Mutations in a nanobody against a stress-response A/B barrel protein

The surface covered by this nanobody was a mostly helical patch on a bacterial stress-response A/B barrel domain-containing protein, where hydrophobic side chains lay among glutamates and lysines. All structures and outcomes here were computed rather than measured, so real binding may differ.

Target sequence: MTKHYGMFQFKEGVTEEEITLCFVTMKAMVGKIPGLLNMEYGPYDSTEGLNDGYTHGFIMDFESPEAREAYLPHPIHEEVKALVVPKLERVVVFDFNI

Starting nanobody sequence: EVQLVESGGGLVQPGGSLTLSCAASGFDISKYVTAWYRQAPGKKRELVAGIGKMGLIAYMDSVKGRFTISRDNAKNSVYLQMNSLRAEDTAVYYCARYPPSKDPPRGHDHWGQGTLVTVSS

The predicted pose of the binder on its target:
Amino acid sequence: MTKHYGMFQFKEGVTEEEITLCFVTMKAMVGKIPGLLNMEYGPYDSTEGLNDGYTHGFIMDFESPEAREAYLPHPIHEEVKALVVPKLERVVVFDFNI
Amino acid sequence: EVQLVESGGGLVQPGGSLTLSCAASGFDISKYVTAWYRQAPGKKRELVAGIGKMGLIAYMDSVKGRFTISRDNAKNSVYLQMNSLRAEDTAVYYCARYPPSKDPPRGHDHWGQGTLVTVSS
């Protein structure tokens, strides 16, 4: 099981409607890209305040590191990136196996 | 003169069906991400479903399995087939176009006027 974990900071002026479309479209890749098993996402919700300005997070489950690697250049993933990436001020990704 | 015009709303009984249409003019709908949103009285506008340029389809969980979004490129239109309608589906439904990815980030740059769906016994 490979976790593909990321955090987004959206650009100023990006609306909640746009943010929702981004994440729902990302979640729609589940079942369309081989080996992408699940995705969950949400806004930062802690009073601790250690989010460094990132406003939203997501985590994807891949069946294997090989499935994650095949996902990266996948045409469906590229279309979703074209929707999402222009809305981002910053993104950080941290992948790990379990 | 980019326009999106919704139609097909009306009064329907619970469990019934309606098909909404979003007719585009002034642009090629197949080159844009298009989404349906809805706003019930006193509620915030919420996403219903979206369709991407390559045809990737996304649904909110509340409508998945009951609603189907589709696009007809020859008619330059997007549709929302709504089945198994419930009282909580009562809302004004809007079609919206997402701006091209090459431009600076902006909200949906064009919205239709809305079409009312009322689900009532």

Residues are numbered sequentially along each chain, with no antibody numbering scheme.

At the start, the binder's framework residues Y37 and R45 held target E17, while its L47 and M60 covered the stretch around target T20, L21 and V24. Of the binder's variable loops, CDR2 reached from target V24 and A28 to P75, I76 and E79, and CDR3 laid Y98 against target E18, L21, L83 and K87. Each trial was made from the best design so far and compared with it.

The thing to know about the first mutation, G107H, was that it left predicted binding about the same. This CDR3 glycine had hydrogen-bonded to target E18 through its backbone, whereas histidine only grazed E18. The bond appeared dispensable, and the starting design stayed in place.

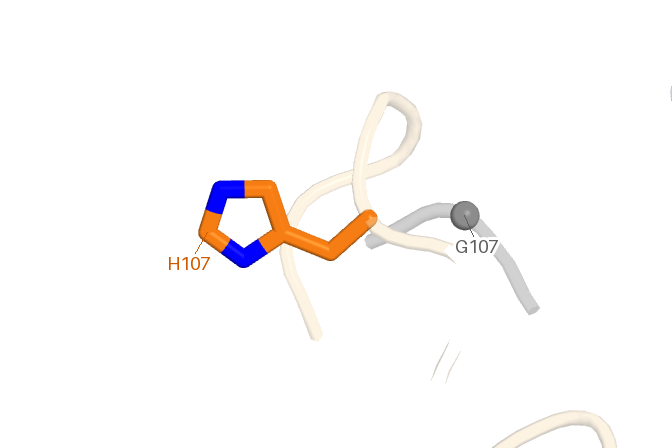
G107H, with the old binder laid onto the new pose, the old side chain gray and the new one orange; target residues, blue in close-ups, are too distant to be drawn here. Throughout, dashed lines are the polar contacts of just the one model drawn; a bond that most other predictions lack is treated as absent in the text.

On the matter of A35S, predicted binding suffered. The alanine, in CDR1, lay just within reach of target L21, and the serine variant could not be placed reliably on the target. A hydroxyl may have been a poor neighbour for that hydrophobic leucine. Alanine was kept.

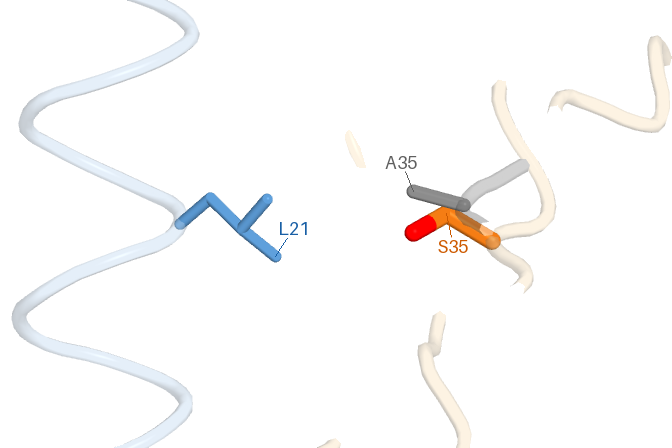
A35S, shown with target L21.

Carrying A58V, the nanobody was predicted to bind more weakly than the best design so far. The CDR2 alanine had rested against target V24, and with valine the pose became uncertain. A branched side chain probably needed more room than the helix surface allowed, and it was not retained.

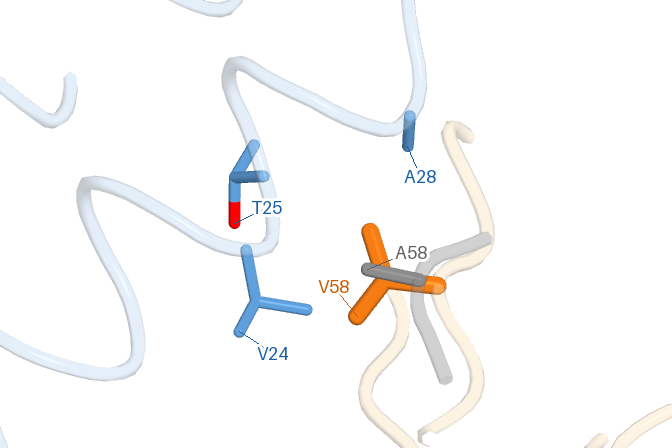
A58V, shown with target V24, T25 and A28.

Introducing K53P and Y98G together gave no real shift in modelled binding. In CDR2, proline rested on target E79, but the backbone hydrogen bonds from binder positions 53 and 54 to that glutamate disappeared; proline itself has no amide hydrogen to donate. In CDR3, glycine gave up the tyrosine's contacts with target E18, L21, L83 and K87. The contacts did not explain why such losses cost so little. Neither mutation was carried forward.

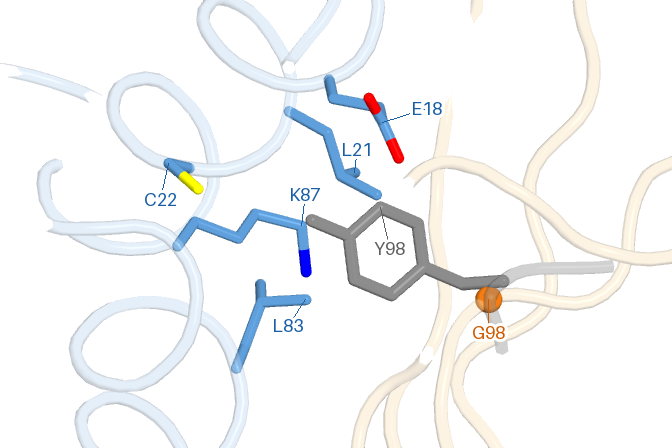
Y98G, shown with target E18, L21, C22, L83 and K87.

The main point about L56Y with G107R was that the pair weakened the predicted interaction. Binder L56 in CDR2 had nestled against target A28 and I76, and binder G107 had bonded to target E18. The variant had no trustworthy pose and was set aside. Both mutations added bulk, and either might have been responsible.

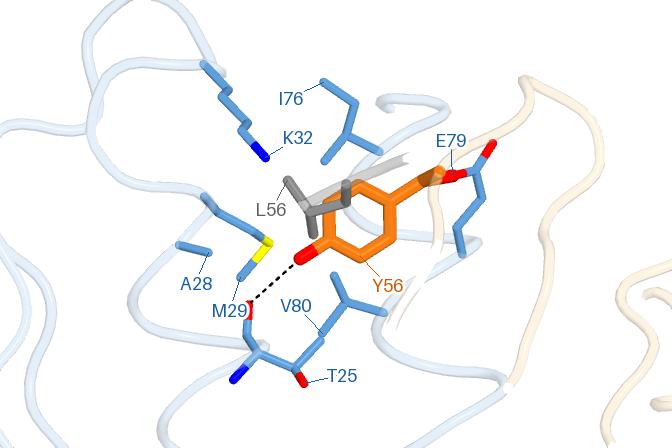
L56Y, shown with target T25, A28, M29, K32, I76, E79 and V80.

As for D109N, predicted binding improved, making this the best design so far. The CDR3 aspartate had made no lasting contact, and asparagine only brushed target E18. Elsewhere, binder M54 lost touch with target P75, and binder G107 lost its bond to E18. The gain may therefore have been electrostatic: asparagine is shaped much like aspartate but lacks the negative charge that repels a nearby glutamate.

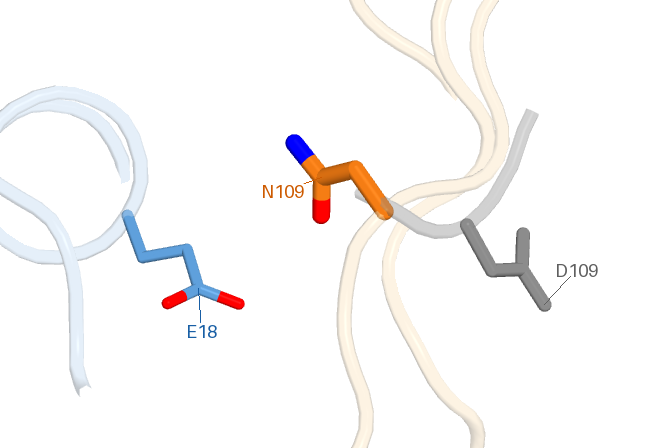
D109N, shown with target E18.

With G50P, the nanobody was expected to be a far weaker binder. The CDR2 glycine had scarcely reached target L21, and the proline variant found no dependable pose. Proline adds a ring and restricts the backbone, so crowding or distortion could have caused the drop. Glycine stayed.

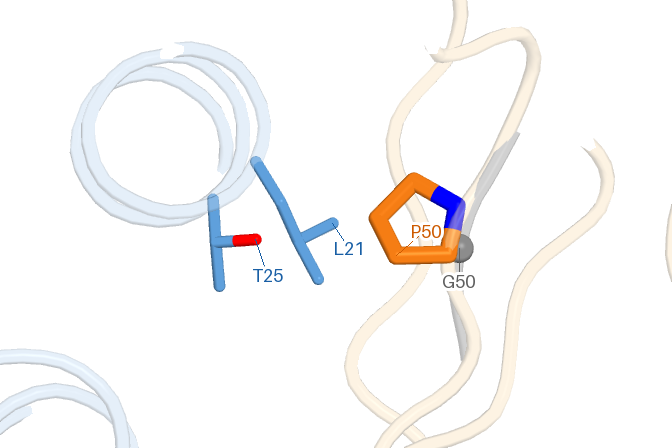
G50P, with the variant laid onto the earlier design's pose and target L21 and T25 drawn.

Introducing S101I brought a large decline in predicted binding. In the best design so far, this CDR3 serine lay against target P86, but with isoleucine the complex could not be modelled with confidence. The spot may have had little room for a larger, branched side chain, and serine was retained.

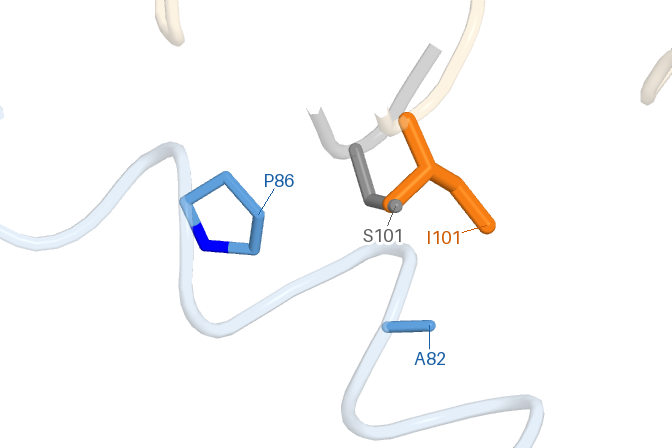
S101I, shown with target A82 and P86.

The thing to know about M54N was that it weakened the computed interaction. Like methionine, asparagine at this CDR2 position touched target E79 and bonded to it through the backbone, and it even added a side-chain hydrogen bond. That bond may not have repaid the cost of drawing a polar group out of water. Methionine stayed.

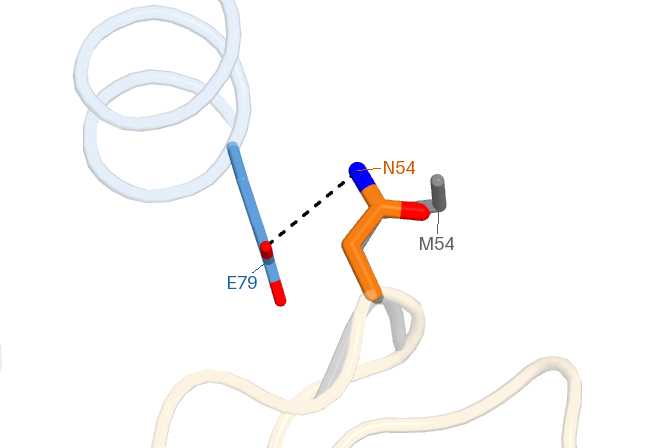
M54N, shown with target E79.

On the matter of I57L, modelled binding improved, and the mutation joined D109N in the best design so far. Isoleucine and leucine alike only skimmed target A28 from CDR2, so the contacts offered no explanation.

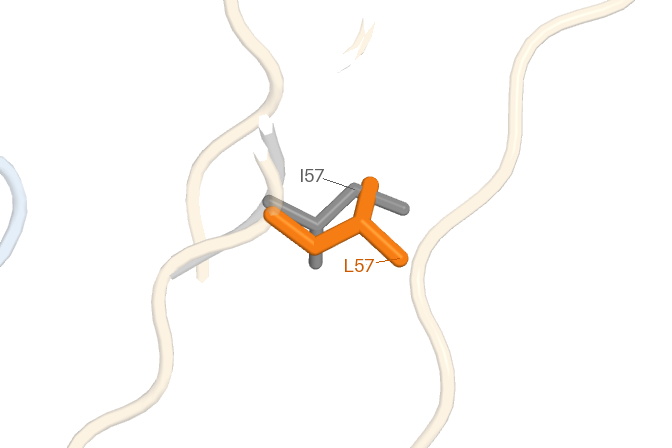
I57L, with no target residue near enough to be drawn.

Carrying G52T and K102D, the nanobody was predicted to bind far more strongly, and both mutations were kept. In CDR2, glycine had hardly reached target E79, whereas threonine pressed against it and formed a hydrogen bond, a natural pairing of hydroxyl and carboxylate. In CDR3, neither lysine nor aspartate at position 102 held a steady contact. The threonine was the more visible explanation, but neither mutation was tested alone.

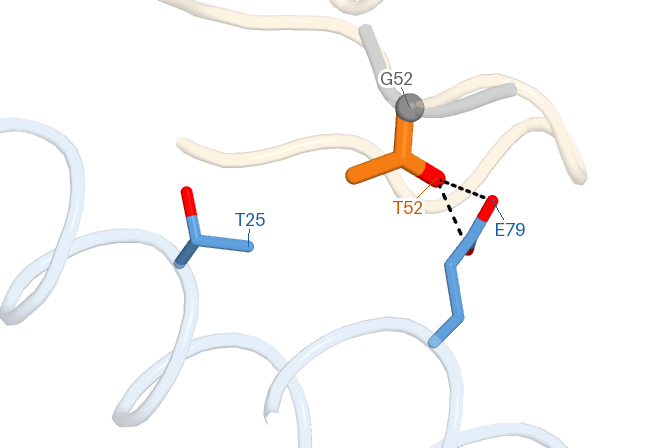
G52T, shown with target T25 and E79.

Introducing H108N led to a decline in predicted binding. The CDR3 histidine had hydrogen-bonded to target E18, which the shorter asparagine barely reached. Binder Y98 also lost a bond to the backbone of target L83, and binder W111 came away from target E17. Histidine, which was kept, may have helped to seat the surrounding loop.

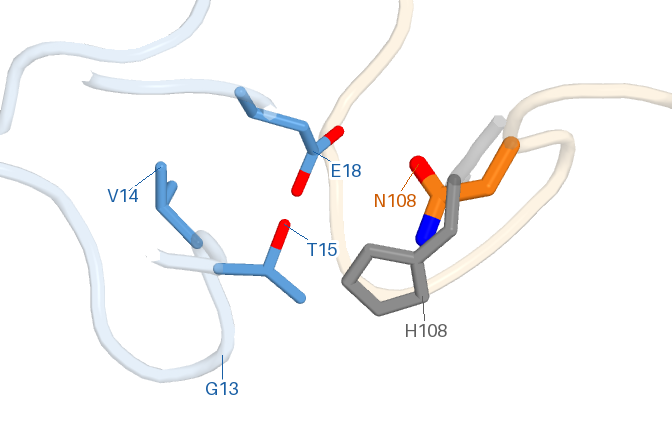
H108N, shown with target G13, V14, T15 and E18.

The main point about A58Y with H108F was that together they weakened the modelled interaction. Tyrosine extended the alanine's contact with target V24 to L21 and T25, while phenylalanine exchanged the histidine's bond to target E18 for contact with L21. The pose shifted, bringing binder L56, Y98 and G107 into new interactions with target K32, K87 and E18, respectively. However, binder V33 left target L83, binder A35 left target L21, and binder Y37 lost its bond to the backbone of target E17. The rings may have pushed the nanobody out of a closer fit, and neither was kept.

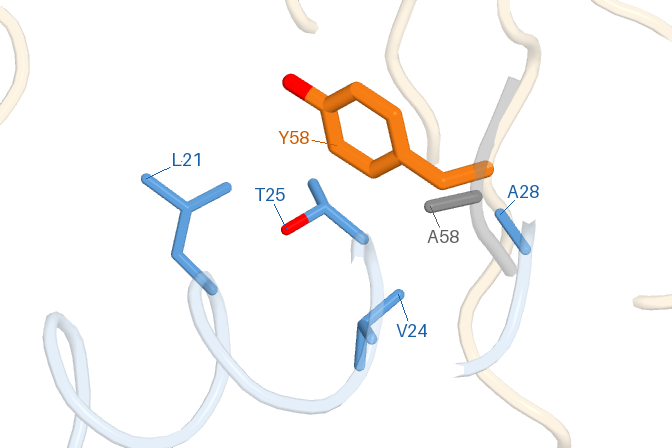
A58Y, shown with target L21, V24, T25 and A28.

As for P105Y, predicted binding was essentially unaffected. This CDR3 proline had touched target K87 in the starting design but by now had no stable partner, and tyrosine found none either. Binder S101 lost contact with target P86 at no evident cost. The best design so far stood.

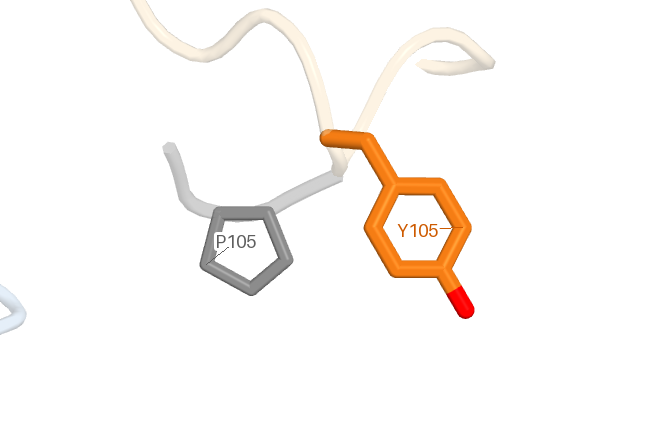
P105Y, with the old binder laid onto the new pose and no target residue near enough to be drawn.

With N109Y, the nanobody was expected to bind about as well as the best design so far, so asparagine stayed. Its backbone hydrogen bond to target E18 gave way to the tyrosine leaning on that residue. The similar showing of such different neutral side chains supported the idea that avoiding negative charge mattered most here.

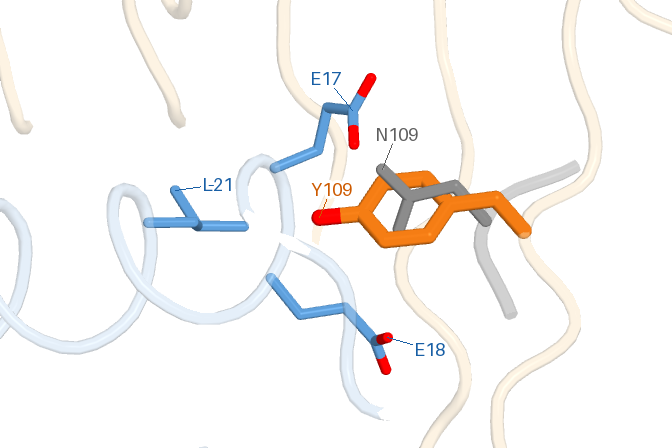
N109Y, shown with target E17, E18 and L21.

Introducing G50Y and L57Y produced a steep decline in computed binding, and both were dropped. Where glycine had only grazed target L21, binder Y50 lay against L21 and T25 and hydrogen-bonded to T25. Binder Y57, like the leucine, merely skimmed target A28. The pose moved, and although binder M54 gained target I76, binder V33 and A35 lost their hydrophobic partners and Y37 lost its bond to target E17. Bulk at position 50 was a plausible cause, though it was not isolated.

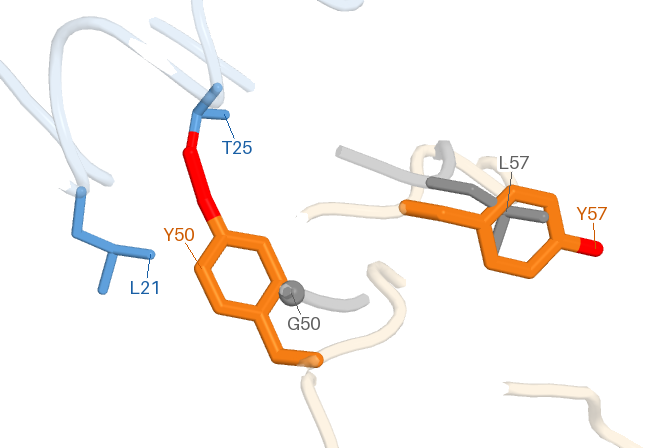
G50Y and L57Y, shown with target L21 and T25.

The thing to know about M54G with Y98P was that the pair weakened the predicted interaction. Glycine kept the backbone bond to target E79 but lost the methionine's packing there, and proline retained only target L21 among the tyrosine's partners. Binder V33 and W111 also parted from target L83 and E17. Lost packing might have been the cause, but Y98G had been tolerated alongside K53P, so the missing tyrosine could not simply be blamed. Neither mutation was retained.

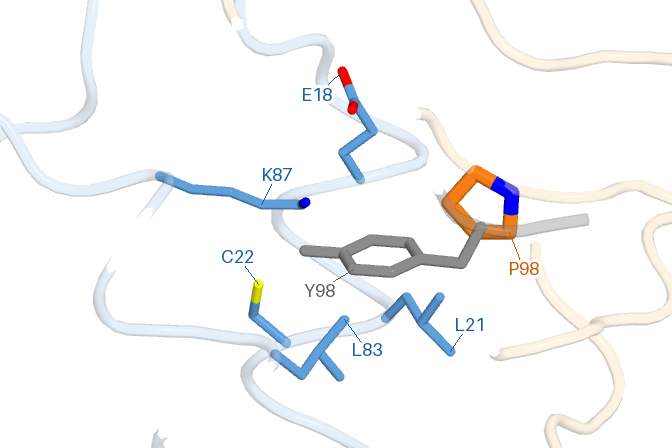
Y98P, shown with target E18, L21, C22, L83 and K87.

On the matter of S101N with P105E, predicted binding suffered, and the pair was set aside. Asparagine lost the serine's contact with target P86, position 105 still had no steady partner, and binder Y98 lost its bond to the backbone of target L83. Either mutation might have unsettled CDR3.

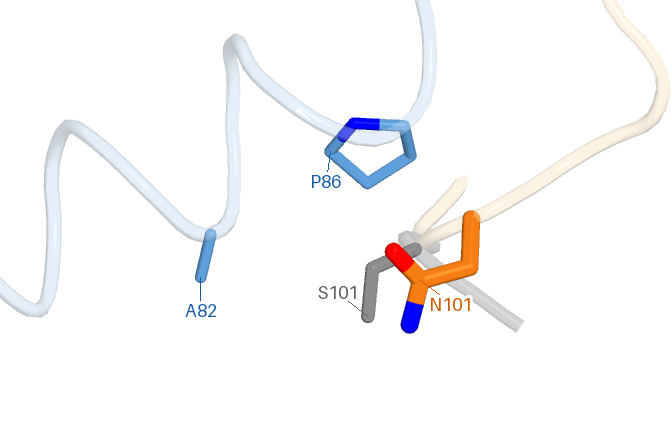
S101N, shown with target A82 and P86.

The best design overall carried G52T, I57L, K102D and D109N. It ranked far above the start in predicted binding, and its interface was modelled with confidence.

Final nanobody sequence: EVQLVESGGGLVQPGGSLTLSCAASGFDISKYVTAWYRQAPGKKRELVAGITKMGLLAYMDSVKGRFTISRDNAKNSVYLQMNSLRAEDTAVYYCARYPPSDDPPRGHNHWGQGTLVTVSS

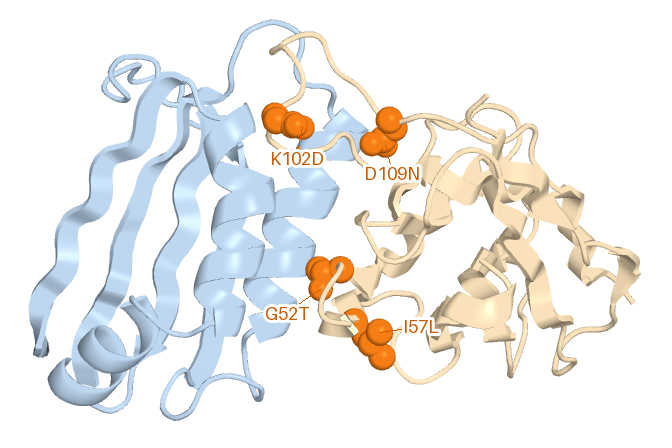
The whole final complex, with the target pale blue, the binder pale orange and the side chains that differ from the start as orange spheres.

The predictions favoured a binder that gave the target's glutamates polar or positive partners. Binder K44 and R45 formed salt bridges with target E16 and E17, respectively, and binder Y37 and W111 also met E17. Binder T52 and the backbone of K53 and M54 hydrogen-bonded to target E79, with methionine preferred to asparagine at 54. Near target E18, the favoured binder residues were histidine at 108 and an uncharged side chain at 109.

Over the hydrophobic part of the patch, binder V33, L47, L56, M60 and Y98 supplied the packing, while the predictions favoured keeping binder A35, G50, A58 and S101 small. They argued against serine at 35, proline at 50, negative charge at 109 and added bulk at 58, 101 and probably 50, even where a larger side chain made new contacts of its own.